Biochemist: The target is ribonuclease VapC: MDVFLDTSFIIPLILRTEKTLEARKFFESSEYRLFSCAAVFQETFYVGLRLLAEERFGIKNSFSLRKWIRNNGYNGFEDFLEYLTIVFREINLLEDLTDEEEILSIARKYSLLPNDALIAATCRYYGIRRIATFDEDFKRVDFLDVLIL

The starting minibinder is: MLLSLEELLRLAAREFREVRLEIDIVGAIRSVKGNEPMKKFEIKNIARQTGLTEEEAEELINRGLDILESGDPDAEEKIKKLFREYMEKARKR

Here is the predicted structure of the unmutated complex.
Amino acid sequence: MDVFLDTSFIIPLILRTEKTLEARKFFESSEYRLFSCAAVFQETFYVGLRLLAEERFGIKNSFSLRKWIRNNGYNGFEDFLEYLTIVFREINLLEDLTDEEEILSIARKYSLLPNDALIAATCRYYGIRRIATFDEDFKRVDFLDVLIL
Amino acid sequence: MLLSLEELLRLAAREFREVRLEIDIVGAIRSVKGNEPMKKFEIKNIARQTGLTEEEAEELINRGLDILESGDPDAEEKIKKLFREYMEKARKR
Repeated sequence: MDVFLDTSFIIPLILRTEKTLEARKFFESSEYRLFSCAAVFQETFYVGLRLLAEERFGIKNSFSLRKWIRNNGYNGFEDFLEYLTIVFREINLLEDLTDEEEILSIARKYSLLPNDALIAATCRYYGIRRIATFDEDFKRVDFLDVLIL
Repeated sequence: MLLSLEELLRLAAREFREVRLEIDIVGAIRSVKGNEPMKKFEIKNIARQTGLTEEEAEELINRGLDILESGDPDAEEKIKKLFREYMEKARKR
């Protein structure tokens, strides 16, 4: 069985949150073939940087993070980059959809923010009915079965 | 804060590497049935993961679909055997 993993599901696998135990239990199931896409990788990368930058260095906005990276590279984040590689090695990354009309149609029909609309459109295009997510907005999408509540 | 590296490596390495190889091919063939977008993805994905050419991956998928659609009660095991034959042939190249 195929399942798509979004950012809200993947972040707890890398950063300890109150959702980590639920996410790990699901991820360790051998019953699912795991899918995501490049947009989710990019979002996970950025969100993880923002969370760790705030936690480790008190960096609270994108401008300060950009300045930090310019001055320091990824020093202070190398462990996070390694964790991204390890987790995403286990996930089949689908090609992002380029059909902007379909993405906009889904966003309007289901009242989804842009990245969620891209995810839903991608799932529909590839015939993936199951999404593992903690984002309740996907519950409005009638062609998706939302797992992990 | 990150999970420990040991926790993450245990999560990623044990379950997926051994079981995934055989389950992934059967699951891949099931997912491409009647699904041309997924079939195009899986041809490239299987070739990249295994070292097969895209032509070999497509042939494997088509033959696996024939086995699955035959209704053979041993279809999954035959598909796994077929996959191993392709991998052995590719290794000898």

Structural biologist: All structures and binding outcomes here are predictions, with no experiments behind them.

Biochemist: Tell me whether the Leu2Asn+Ser4Tyr variant gains or loses predicted affinity.

Structural biologist: Neither; predicted affinity is about the same, so the starting design remains our template. In the binder's opening loop, Leu2 rests against target Ile14, Asp79, Phe80 and Tyr83, and Ser4's backbone hydrogen-bonds to that tyrosine. Asn2 and Tyr4 merely graze target Arg16 and Arg24, respectively. The binder shifts and loses backbone bonds to target Ile14 and Arg16, so the contacts don't explain the tolerance.

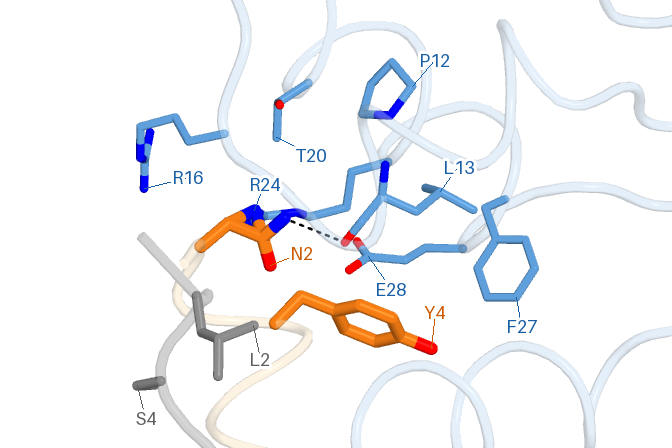
Leu2Asn+Ser4Tyr, with the old binder overlaid on the new pose, old side chains gray, new ones orange, and target residues including Arg16 and Arg24 blue. Throughout, dashed lines are the polar contacts of just the one model drawn; the text follows the consensus of the predictions, so the two can differ.

Biochemist: Would Glu7Phe+Glu42Phe likely compromise the binder's hold?

Structural biologist: Yes, the predicted hold weakens. Binder Glu7, in helix 1, and Glu42, in helix 3, form salt bridges with target Arg16 and Arg33, respectively. Phe7 instead meets a target patch including Leu13, Phe27 and Tyr83, while Phe42 meets target Phe35. The added nonpolar contact may not repay the lost charge pairs, though neither swap is isolated.

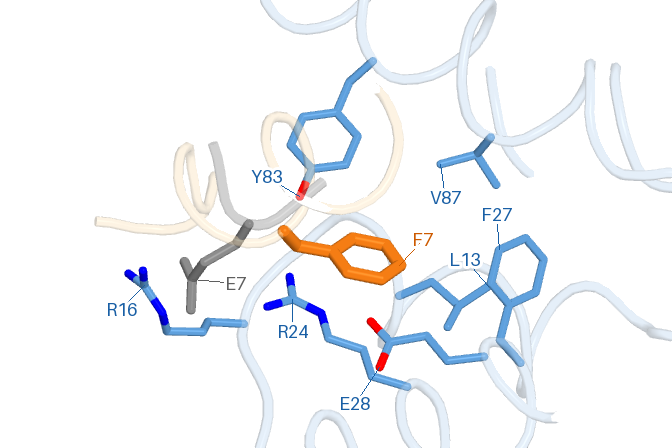
Glu7Phe with target residues including Leu13, Arg16, Phe27 and Tyr83.

Biochemist: Is predicted binding preserved, improved or reduced following Phe41Val?

Structural biologist: Greatly reduced, in the prediction. Binder Phe41, in helix 3, lies against target Phe35, Asn92, Leu93 and Leu94. With valine, the binder cannot be placed reliably. In this template, the large ring seemingly helps seat the helix.

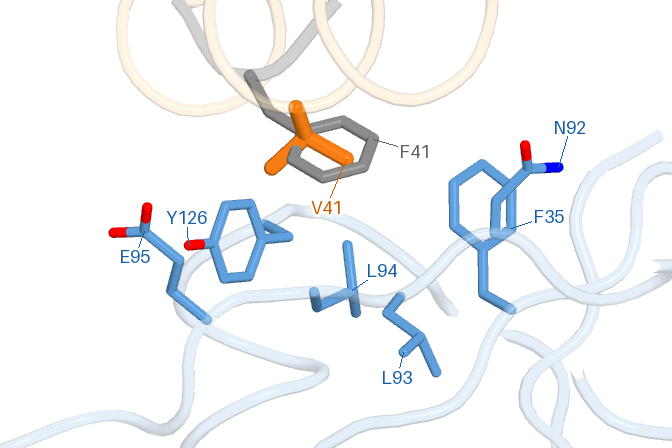
Phe41Val with target residues including Phe35, Asn92, Leu93 and Leu94.

Biochemist: Does Asp24Asn make this a better binder in the predictions?

Structural biologist: No, it is predicted to be much the same. Either side chain, on binder helix 2, only brushes target Arg33, which may explain why removing the charge matters little here.

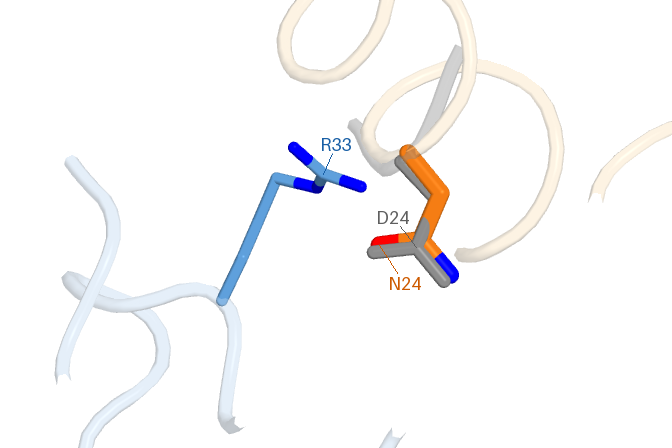
Asp24Asn beside target Arg33.

Biochemist: Does the Arg20Tyr variant gain or lose computed affinity?

Structural biologist: It loses computed affinity. Binder Arg20, in helix 2, leans on target Glu90 and hydrogen-bonds to its backbone, whereas tyrosine finds no lasting partner. A long, positive side chain probably suits this acidic spot better, even though binder Arg14 now pairs with that glutamate.

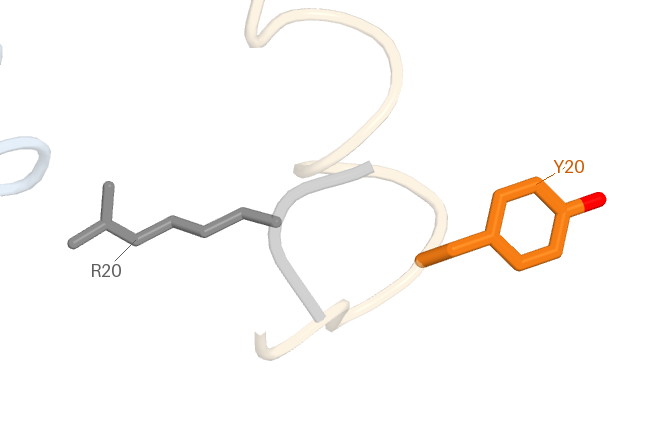
Arg20Tyr, with the old binder overlaid on the new pose and no target residue near enough to draw.

Biochemist: Would Glu7Asp be expected to compromise the hold?

Structural biologist: Unlikely; the modelled hold stays about level, and the template stands. The shorter acid at binder position 7 keeps the salt bridge with target Arg16 and adds one with target Arg24. Elsewhere, binder Arg20 loses its bond to the backbone of target Glu90.

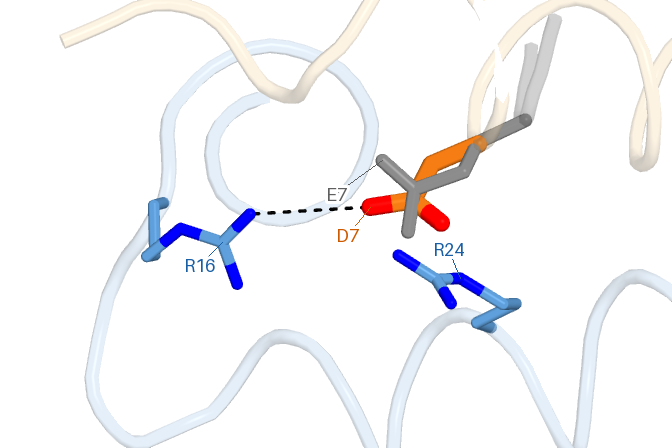
Glu7Asp with target Arg16 and Arg24.

Biochemist: Following Asp24Asn+Phe41Val, is modelled binding preserved, improved or reduced?

Structural biologist: Modelled binding improves, and this variant becomes the template. Where Asp24 only skimmed target Arg33, binder Asn24 hydrogen-bonds to target Arg33 and Asn92. Binder Val41 gives up the ring's contacts with target Phe35, Asn92 and Leu93, keeps Leu94 and reaches Tyr126. Binder Arg17 also gains a salt bridge with target Glu90.

Separately, one swap is neutral and the other very harmful, so the benefit belongs to the pair. Perhaps the smaller valine permits a seating that asparagine's hydrogen bonds then secure.

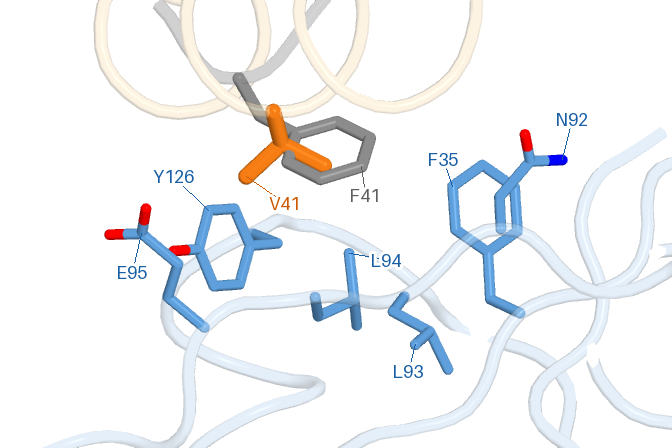
Phe41Val with target residues including Phe35, Asn92, Leu94 and Tyr126.

Biochemist: Is Leu8Gln+Leu11Val predicted to make a better binder?

Structural biologist: No, a comparable one by prediction, so neither swap is kept. In binder helix 1, Gln8 retains leucine's contact with target Tyr83 but loses Ile86. Binder Val11 keeps target Arg24 and Phe27, trading Leu13 and Glu28 for Tyr83. This surface apparently tolerates less hydrophobic bulk.

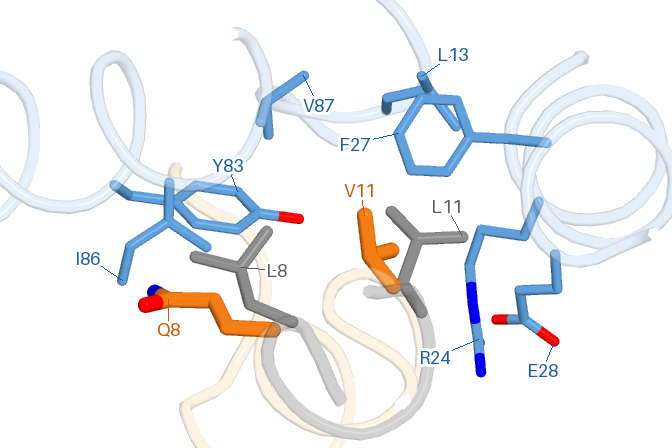
Leu8Gln+Leu11Val with target residues including Arg24, Phe27, Tyr83 and Ile86.

Biochemist: Tell me whether Glu7Ala+Asn24Tyr gains or loses expected affinity.

Structural biologist: Expected affinity falls sharply. Binder Ala7 cannot keep the salt bridge with target Arg16, though its backbone bonds to target Arg24. Binder Tyr24 still hydrogen-bonds to target Asn92, but only rests against Arg33, without asparagine's bonds to it. Either polar loss could contribute.

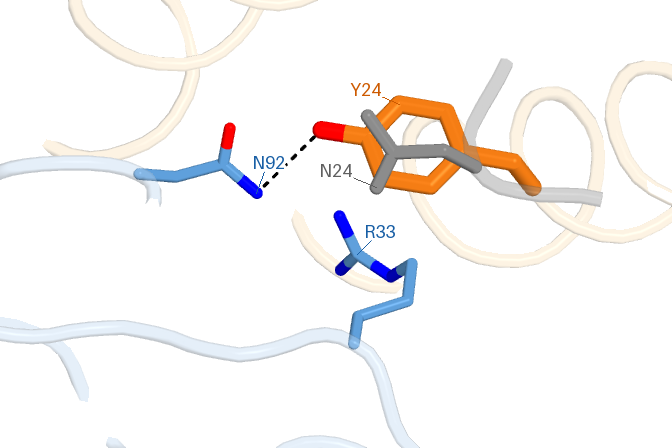
Asn24Tyr with target Arg33 and Asn92.

Biochemist: Would Ala28Arg+Val41Asn likely compromise the grip on the target?

Structural biologist: Yes, the predicted grip suffers badly. Binder Ala28, in helix 2, sits at the fringe of target Arg33, and binder Val41 nestles against target Leu94 and Tyr126. The variant yields no dependable arrangement to inspect. Repulsion between arginines and a polar amide on a greasy patch are both plausible causes.

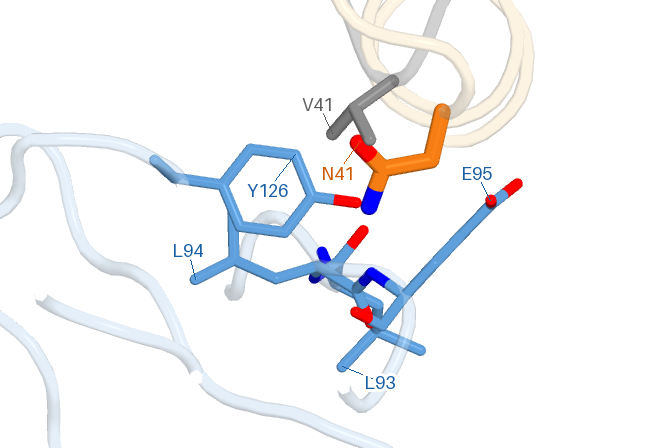
Val41Asn, overlaid on the earlier design's pose, with target Leu93, Leu94, Glu95 and Tyr126.

Biochemist: Is computed binding preserved, improved or reduced with Leu2His?

Structural biologist: Computed binding is preserved, and the template stays. Binder Leu2 touches a largely hydrophobic target patch including Ile14, Leu15, Leu52 and Phe80. Histidine leaves it and makes a backbone bond with target Arg16. Binder Met1 picks up target Leu15 and Leu51, possibly compensating.

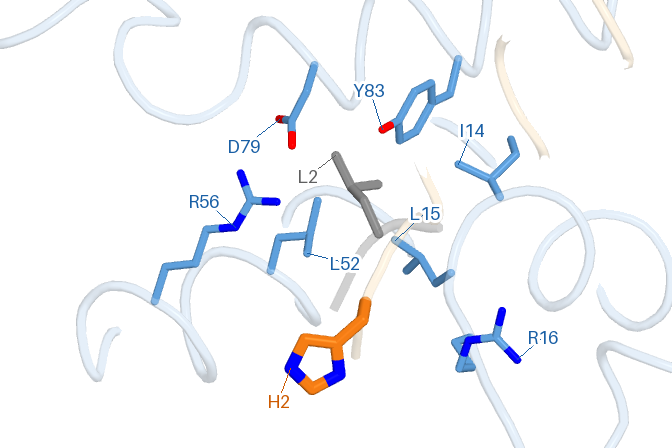
Leu2His with target residues including Ile14, Leu15, Arg16 and Leu52.

Biochemist: Does Gln49Asp give a better predicted binder?

Structural biologist: No, it is predicted to be worse. Binder Gln49, in helix 3, hydrogen-bonds to target Asn92 and the backbone of target Arg89. Aspartate hardly reaches either, probably because its side chain is shorter and cannot donate hydrogen bonds. Binder Asn24 also loses bonds to target Arg33 and Asn92.

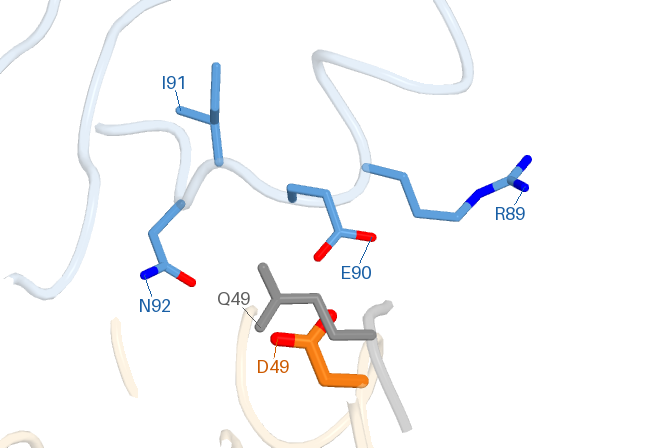
Gln49Asp with target Arg89, Glu90, Ile91 and Asn92.

Biochemist: Does the Gly34Asn variant gain or lose modelled affinity?

Structural biologist: It gains modelled affinity and becomes the template. Neither residue, at the end of binder helix 2, touches the target consistently. Binder Arg17 now also lies against target Glu90, but the contacts don't really explain the gain; an effect on the binder's own shape is possible.

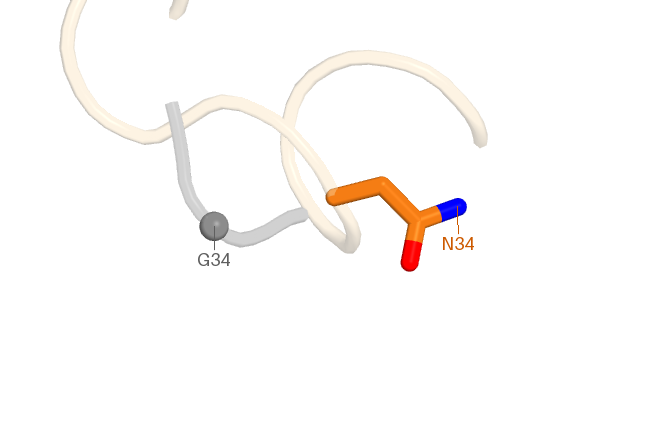
Gly34Asn, with no target residue close enough to show.

Biochemist: Would Leu8Lys+Val41Asp be likely to compromise the hold?

Structural biologist: Yes, the expected hold is far weaker. Binder Lys8 keeps leucine's contacts with target Tyr83 and Ile86 and adds a salt bridge to target Glu82. Binder Asp41, like valine, touches target Leu94 and Tyr126, even hydrogen-bonding to the latter, but brings negative charge beside target Glu95. That repulsion is a reasonable suspect, although the swaps aren't separated.

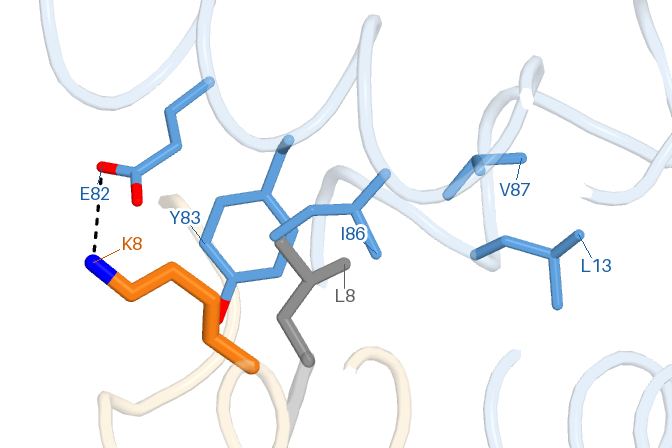
Leu8Lys with target residues including Glu82, Tyr83 and Ile86.

Biochemist: Is predicted binding preserved, improved or reduced following Lys40Pro?

Structural biologist: Predicted binding is reduced. Binder Lys40 forms a salt bridge with target Glu95, while proline makes no persistent contact, and binder Pro37 parts from target Tyr125. Besides removing the charge, proline may distort helix 3.

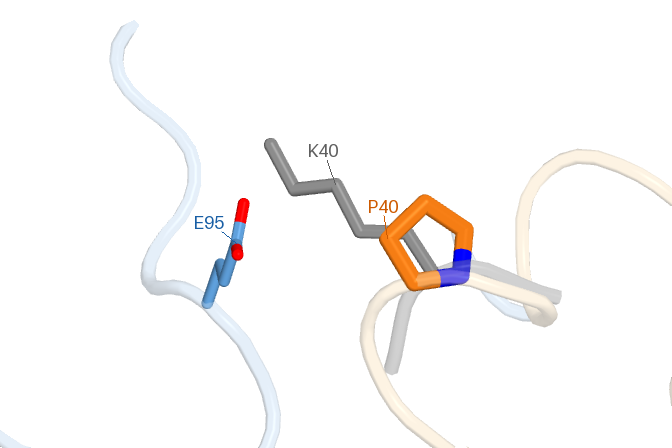
Lys40Pro with target Glu95.

Biochemist: Which design comes out best overall?

Structural biologist: The one carrying Asp24Asn+Gly34Asn+Phe41Val, with a confidently modelled interface and far better predicted binding than the start: MLLSLEELLRLAAREFREVRLEINIVGAIRSVKNNEPMKKVEIKNIARQTGLTEEEAEELINRGLDILESGDPDAEEKIKKLFREYMEKARKR

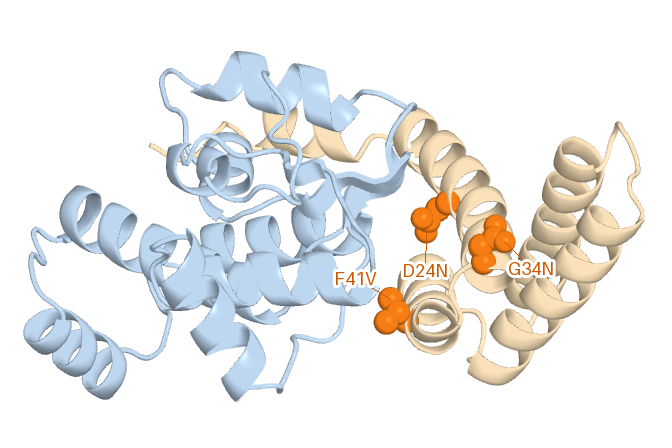
The final complex, with the target pale blue, the binder pale orange and the side chains from Asp24Asn+Gly34Asn+Phe41Val as orange spheres.

Biochemist: What does this target want from a binder?

Structural biologist: The predictions favor binder helices 2 and 3 complementing target Arg33 and the stretch from Arg89 to Glu95. That means positive side chains at binder positions 20 and 40, facing target Glu90 and Glu95, and a long hydrogen-bond donor at 49 to reach the target backbone. They favor a small hydrophobic valine at binder 41, against target Leu94 and Tyr126, but only alongside binder Asn24. Asparagine at binder 34 helps for unclear reasons.

The binder's opening loop and helix 1 cover the region around target Ile14, Phe27 and Tyr83, with latitude at binder positions 2, 8 and 11. Acids at binder 7 and 42, facing target Arg16 and Arg33, look worth keeping, though that evidence comes from paired swaps.

In the binder, the predictions argue against tyrosine at 20, proline at 40 and aspartate at 49. Less certainly, since each comes with another swap, they disfavor a bulky ring at 24, arginine at 28, and a polar or acidic side chain at 41.